Substitutions in a minibinder against a RadC-like JAB domain protein

An arginine on a loop of the target offers a binder both a positive charge to pair with and a long side chain to lean on. The target is a RadC-like JAB domain-containing protein from Jannaschia aquimarina, and the binder is a helical minibinder of 94 residues. Every structure and effect described here comes from computational prediction, not measurement.

Target sequence: MSPICLPQQDEFGMVDLEGYVRDAIPEHLAKKVTRSLYDRFGSLEGILSASEYELGSVSDVGPSLASSLVRLGRLSQRRTTARYLDDPVRQYHARLYEVVRSHTAPQCRMQTSAVYLDAIGRPIGRSLIAQGTSNHTPILPRQVVAGALEYNACSVAVCVFTEFPSLKMPDILQGEAVTLDYILSLFDIRLMPVMAYNDLEFRIWPLTEML

Starting binder: SYKGLTYEEAAEKFKEVAEGIIEAVAAADPGDDDVLGDAFYDLVKNYVYLRAFHENAETEEDLDLMDEAAEAFYDAYDAIDPKFGIDRVFGFNN

In silico complex, binder last:
């Protein structure tokens, strides 16, 4: 049914909730029920945090849908558990995040940076690769390789800033990262998973498209 | 590759990777930064996939499998830490 693939970053919004609701009740009611849930609870977070009793108070939300929504909320909370926040890989990336956040231009809309790392993963340099107001700031392999060689890097972390709350990895950026990984490998330089970040948080994406 | 694996198959692969890291670190001298750095890179790379699977799990059974695999990766990190450690990687305590 749902084979495991490397996802784009998980954002669950009104459209996704309507799809979930559509699977549980007649299609012609799904849009209205979804809207009623948002009207009653104010946000997706509010809906997914509501008790089964509160959810059942919404018109056309029966016990089955209410129970399913509680289960969805519980699963959503487990996906962001405290253990995830405390793990050493997360801690490593949190320190990288502080480095790149301190060097992100004020009011920048999008920025791609490279952080150069030594054999044990210490930051030893960085480059601004691209900056812009468009929907994409590219990974430019020539510039990354040049910087990696200048600093004698053993590995490189590519970090992509966006002003938006969604930290999704666009398909074009994923393709660029795969290409960079190959090019760096010719120099025995490793590419760390790509970091997407904003002023509030960061996300780490798996490096590969599915090979 | 994790492409096309079920959660059960992915959990087995994560555990095998973690066990391989533990073995590599056990064989390494404490000052062998290349070997220990490679082990840390493998940990980071594969754990990022584990977290992606965890974030997209739709059942409690799949979440339990990923939690189990995560414990294996914590074991792998604990093997690295005495010889290598996150504080040594970032140098904040040195």

That arginine is the target's R190. Binder helix 2 runs past it and across a hydrophobic patch, while helix 3 faces target R78 and R83, and helix 4 meets target Y92. Each candidate is compared with the reference, the best design so far.

Q: Binder R88, in helix 4, sits near another positive charge, target R122. What does R88K do?

A: It is predicted to be tolerated, and the reference stays. The lysine grazes target I120 and R122, and keeping the charge probably preserves any repulsion.

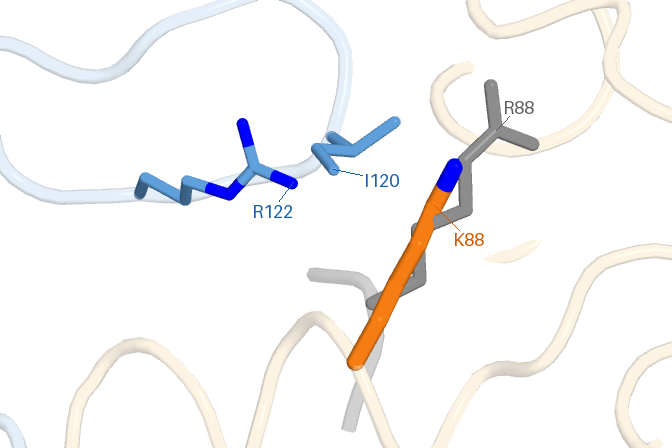
R88K beside target I120 and R122, with the old side chain gray, the new one orange and target residues blue. Each close-up shows one of several predicted models, with close polar atoms joined by dashes; a bond that most other predictions lack is treated as absent in the text.

Q: Binder A57, in a loop, makes a backbone hydrogen bond to target R79. What follows from A57E?

A: The modelled interaction gets weaker. The glutamate finds no lasting partner, the binder shifts, and its Y47 loses a hydrogen bond to target D87. This loop may prefer a small side chain.

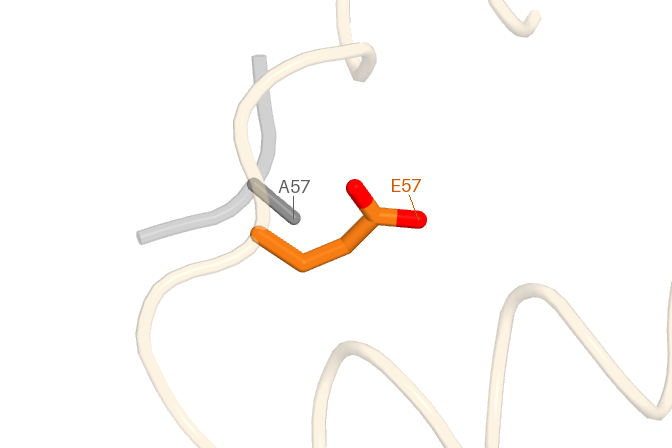
A57E, with the old binder laid onto the new pose and no target residue near enough to draw.

Q: Binder V89, in helix 4, rests against target Y92, I120 and G121, while binder Y7 and F53 lack steady contacts. How does Y7F+F53L+V89L fare?

A: It is predicted to be severely damaging. The binder can no longer be placed reliably, so contacts cannot identify the cause.

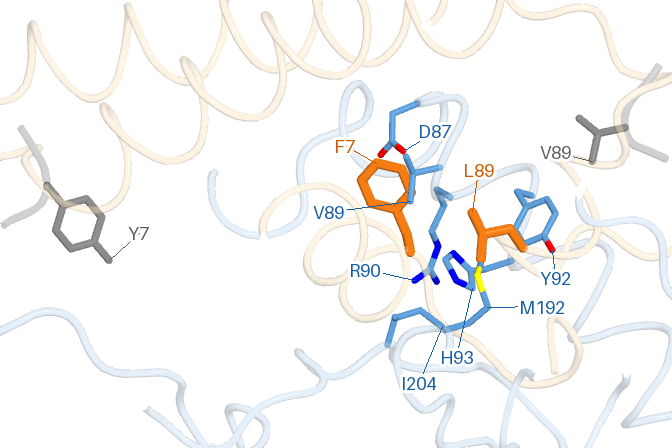
V89L and Y7F laid onto the earlier pose, with target D87, V89, R90, Y92, H93, M192 and I204.

Q: Binder E55 makes a backbone hydrogen bond to target R79, E58 brushes target L75 and R79, and D64 forms a salt bridge with target R78. What about E55V+E58V+D64E?

A: This candidate is predicted to be damaging. None of the new residues holds a contact, and the shifted binder loses some packing on target Y84, W205 and P206. Removing two acids near an arginine-rich surface may contribute.

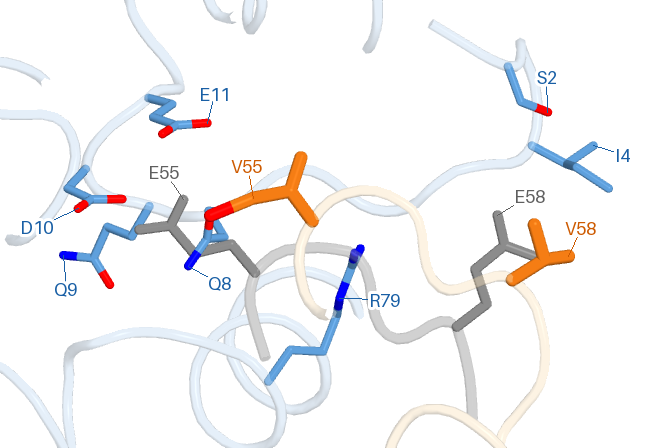
E55V and E58V, with target S2, I4, Q8, Q9, D10, E11 and R79.

Q: Binder G37 skims target A119, H54 lies against target R79, and F84 against target I120. What comes of G37E+H54Q+F84L?

A: The modelled interaction weakens, although E37 gains a salt bridge to target R190 and L84 still meets target I120. Q54 only grazes target R79, and binder D33 and V48 lose some packing. These losses may outweigh the new charge pair.

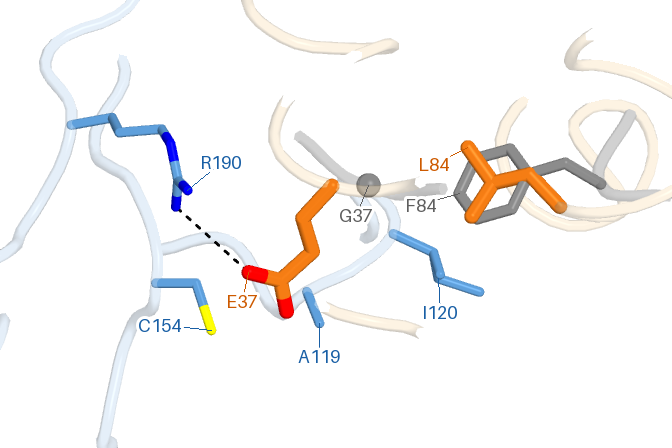
G37E and F84L, with target A119, I120, C154 and R190.

Q: Binder E55 bonds to target R79, L63 leans on target R78, and F90 nestles against target Y92, R95 and P123. How does E55L+L63K+F90W compare?

A: The prediction is that it is damaging. The pose moves, L55 and K63 make only glancing contacts, and W90 retains just target Y92. The larger ring may fit poorly, or the lysine may be repelled by nearby arginines.

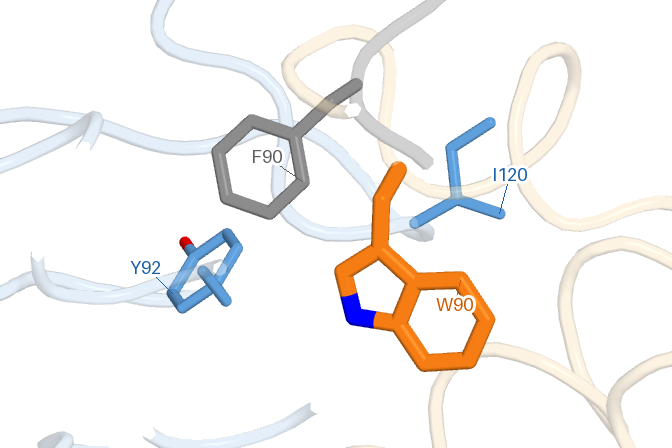
F90W with target Y92 and I120, the old binder laid onto the new pose.

Q: Binder S1 at the chain's start, Y7 in helix 1 and F53 in helix 2 have no consistent target partners. What does S1A+Y7F+F53L do?

A: The modelled interaction gets far weaker, with no dependable placement of the binder. Both candidates containing Y7F+F53L behave this way, which suggests that one or both substitutions disturb the fold or its docking.

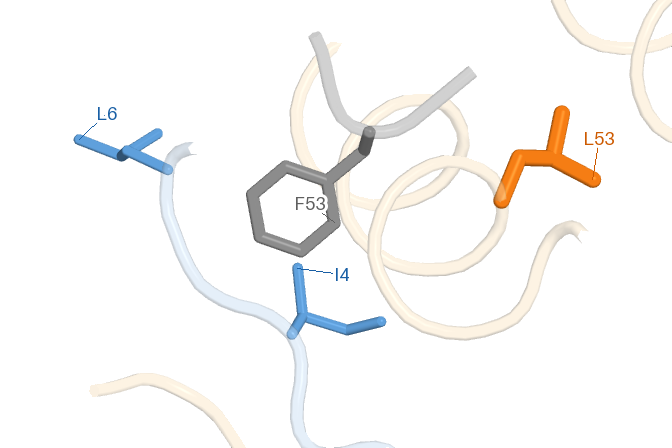
F53L laid onto the earlier pose, with target I4 and L6.

Q: Binder K3, in the opening loop, lightly touches target M210 and L211. Does K3R matter?

A: The modelled interaction is about unchanged. The arginine brushes only target M210, and one positive side chain apparently serves as well as another at this edge.

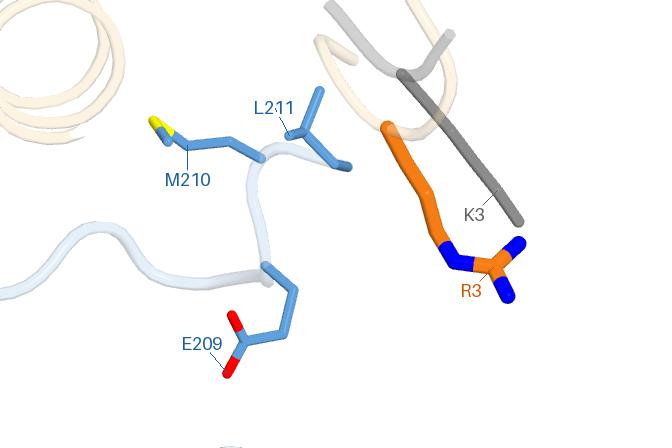
K3R, with target E209, M210 and L211.

Q: Binder N56 grazes target R79, while L63 and F92 rest on target R78 and R95, respectively. What happens with N56E+L63R+F92Y?

A: The set is predicted to be tolerated, without displacing the reference. The binder shifts, its E56 skims target L211, and the other two new residues lack steady partners. The old contacts therefore seem dispensable.

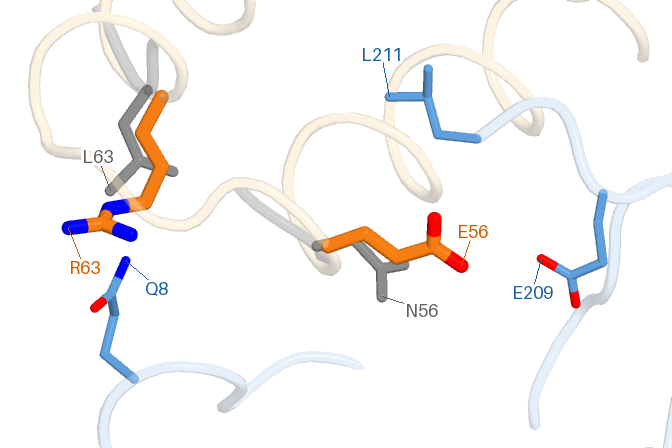
N56E and L63R with target Q8, E209 and L211, the old binder laid onto the new pose.

Q: Binder D38, in helix 2, lies against target R190 and forms a salt bridge with it. What is the effect of D38S?

A: It is predicted to be advantageous, and this candidate becomes the reference. The serine hardly reaches target R190, while binder F92 gains packing on target R122. Perhaps the salt bridge does not repay the cost of stripping water from aspartate, so a small neutral residue fits more easily.

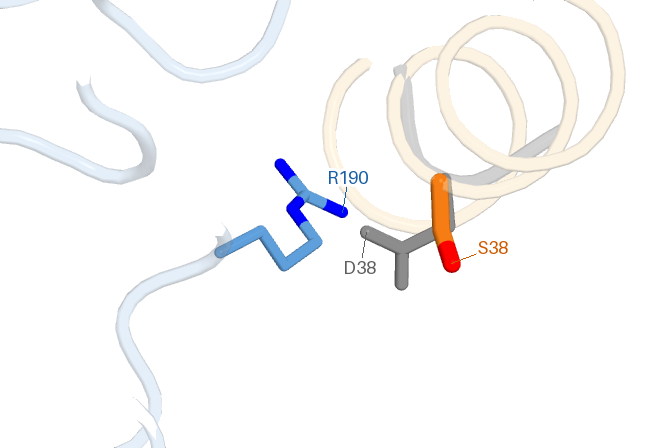
D38S, with target R190.

Q: Binder D78, in helix 3, has no steady contact with the target. What does D78L bring?

A: A weaker modelled interaction. The leucine finds no partner either, and the salt bridge from binder R51 to target D87 disappears. The contacts give no clear explanation, though a hydrophobic residue may suit this position poorly.

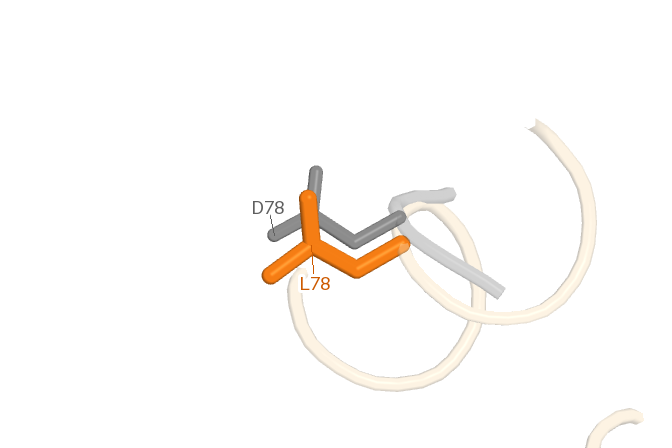
D78L, with no target residue near enough to draw.

Q: In the current reference, binder F53 sits against target M210 and L211. How does F53W fare?

A: Tryptophan is predicted to be tolerated, but is not carried forward. It only brushes target M210, so an aromatic ring here may matter more than its exact contacts.

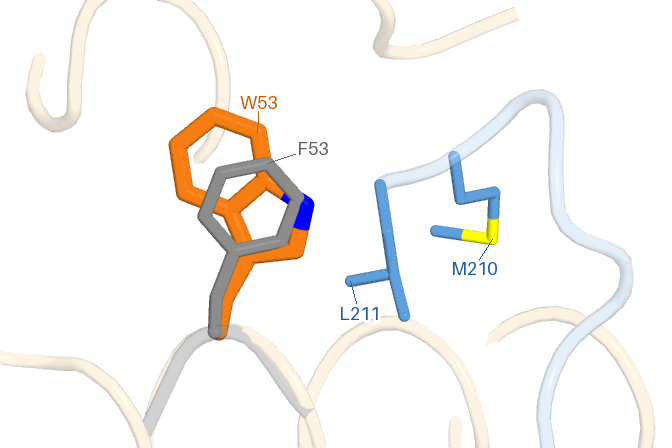
F53W, with target M210 and L211.

Q: Binder D64, in helix 3, pairs its charge with target R78. What follows from D64I?

A: The modelled interaction holds about level, and the reference stays. Isoleucine just grazes target R78, suggesting that this salt bridge contributes little.

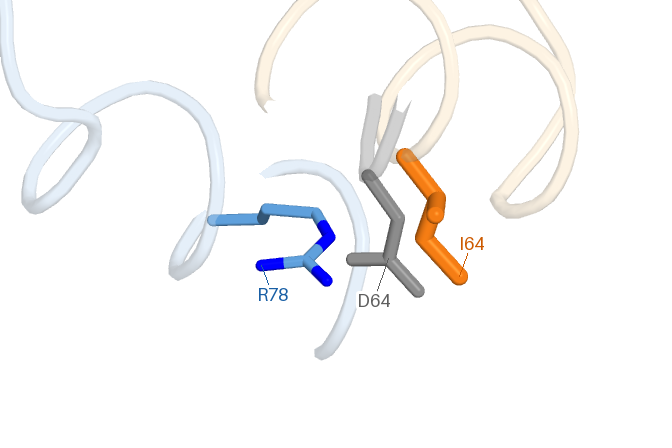
D64I, with target R78.

Q: Binder A57 has its backbone bond to target R79, E61 in helix 3 has no steady partner, and F84 meets target I120. What about A57S+E61N+F84A?

A: Together they are predicted to be damaging. None keeps a target contact, and the shifted binder loses hydrogen bonds from its Y41 and Y49 to the target backbone. Either the altered loop or the missing ring could be responsible.

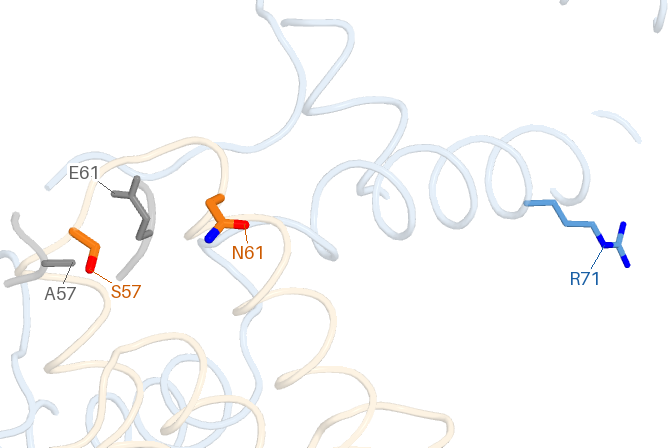
A57S and E61N, with target R71.

Q: Binder L43 skims target V89, E55 bonds to target R79, and E71 forms a salt bridge with target R83. Where does L43T+E55Y+E71V lead?

A: To little change in the modelled interaction, so the reference stands. T43 still skims target V89, Y55 has no steady partner, and V71 brushes target T81. In the shifted pose, new packing on target I120 and G121 may offset binder Y41's lost hold on target L191 and M192.

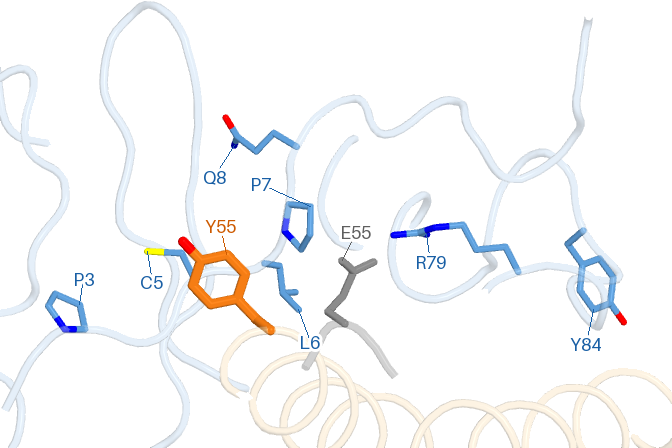
E55Y, with target P3, C5, L6, P7, Q8, R79 and Y84.

Q: Binder K15 and A24, in helix 1, and G91, in the closing loop, make no lasting target contacts. What does K15L+A24L+G91N do?

A: The modelled interaction gets stronger, making this the new reference. The new residues also lack target partners, but binder E55 and D78 gain salt bridges to target R71 and R83, respectively, while binder A57 releases target R79. The effect is presumably indirect, perhaps through helix packing, and cannot be assigned to one substitution.

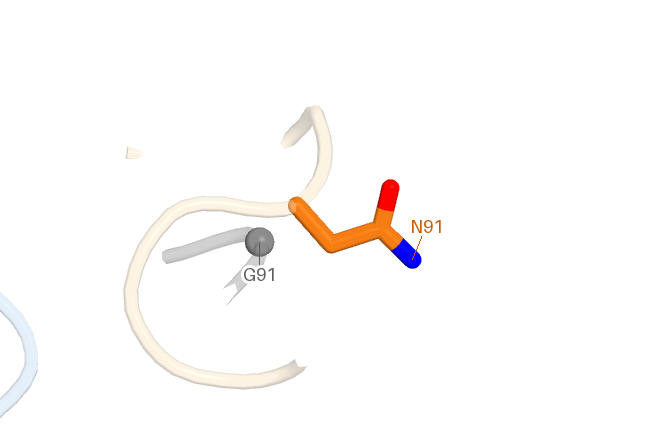
G91N, with no target residue near enough to draw.

The best design overall carries K15L+A24L+D38S+G91N, and its modelled interaction is far stronger than the starting binder's.

Final binder: SYKGLTYEEAAEKFLEVAEGIIELVAAADPGDDDVLGSAFYDLVKNYVYLRAFHENAETEEDLDLMDEAAEAFYDAYDAIDPKFGIDRVFNFNN

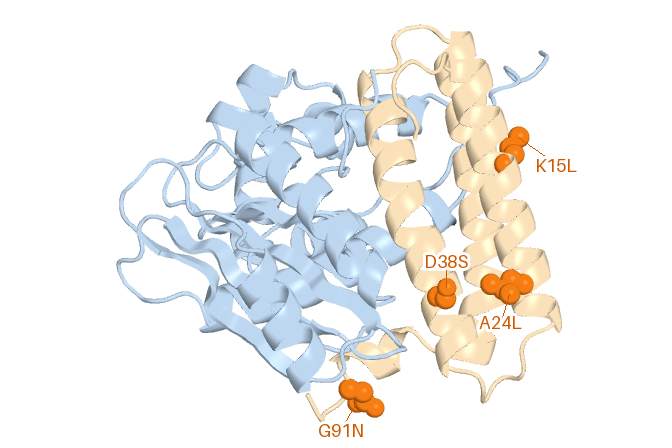
The whole final complex, with the target pale blue, the binder pale orange and the side chains that differ from the start as orange spheres.

The predictions favor an interface built on binder helix 2. Its compact hydrophobic V44 and V48 cover target V89, P193 and I204 through P206, while Y41, Y47 and Y49 combine ring packing with hydrogen bonds to target L191, D87 and T208, respectively. Binder F40 and F90 place aromatic rings against target Y92. These roles rest on modelled contacts, since no candidate tests them singly.

Around that core, the predictions favor serine over aspartate at binder position 38, an aromatic residue at 53, alanine at 57, and aspartate over leucine at 78. They argue against Y7F+F53L, and against assuming that every target arginine needs an acidic partner.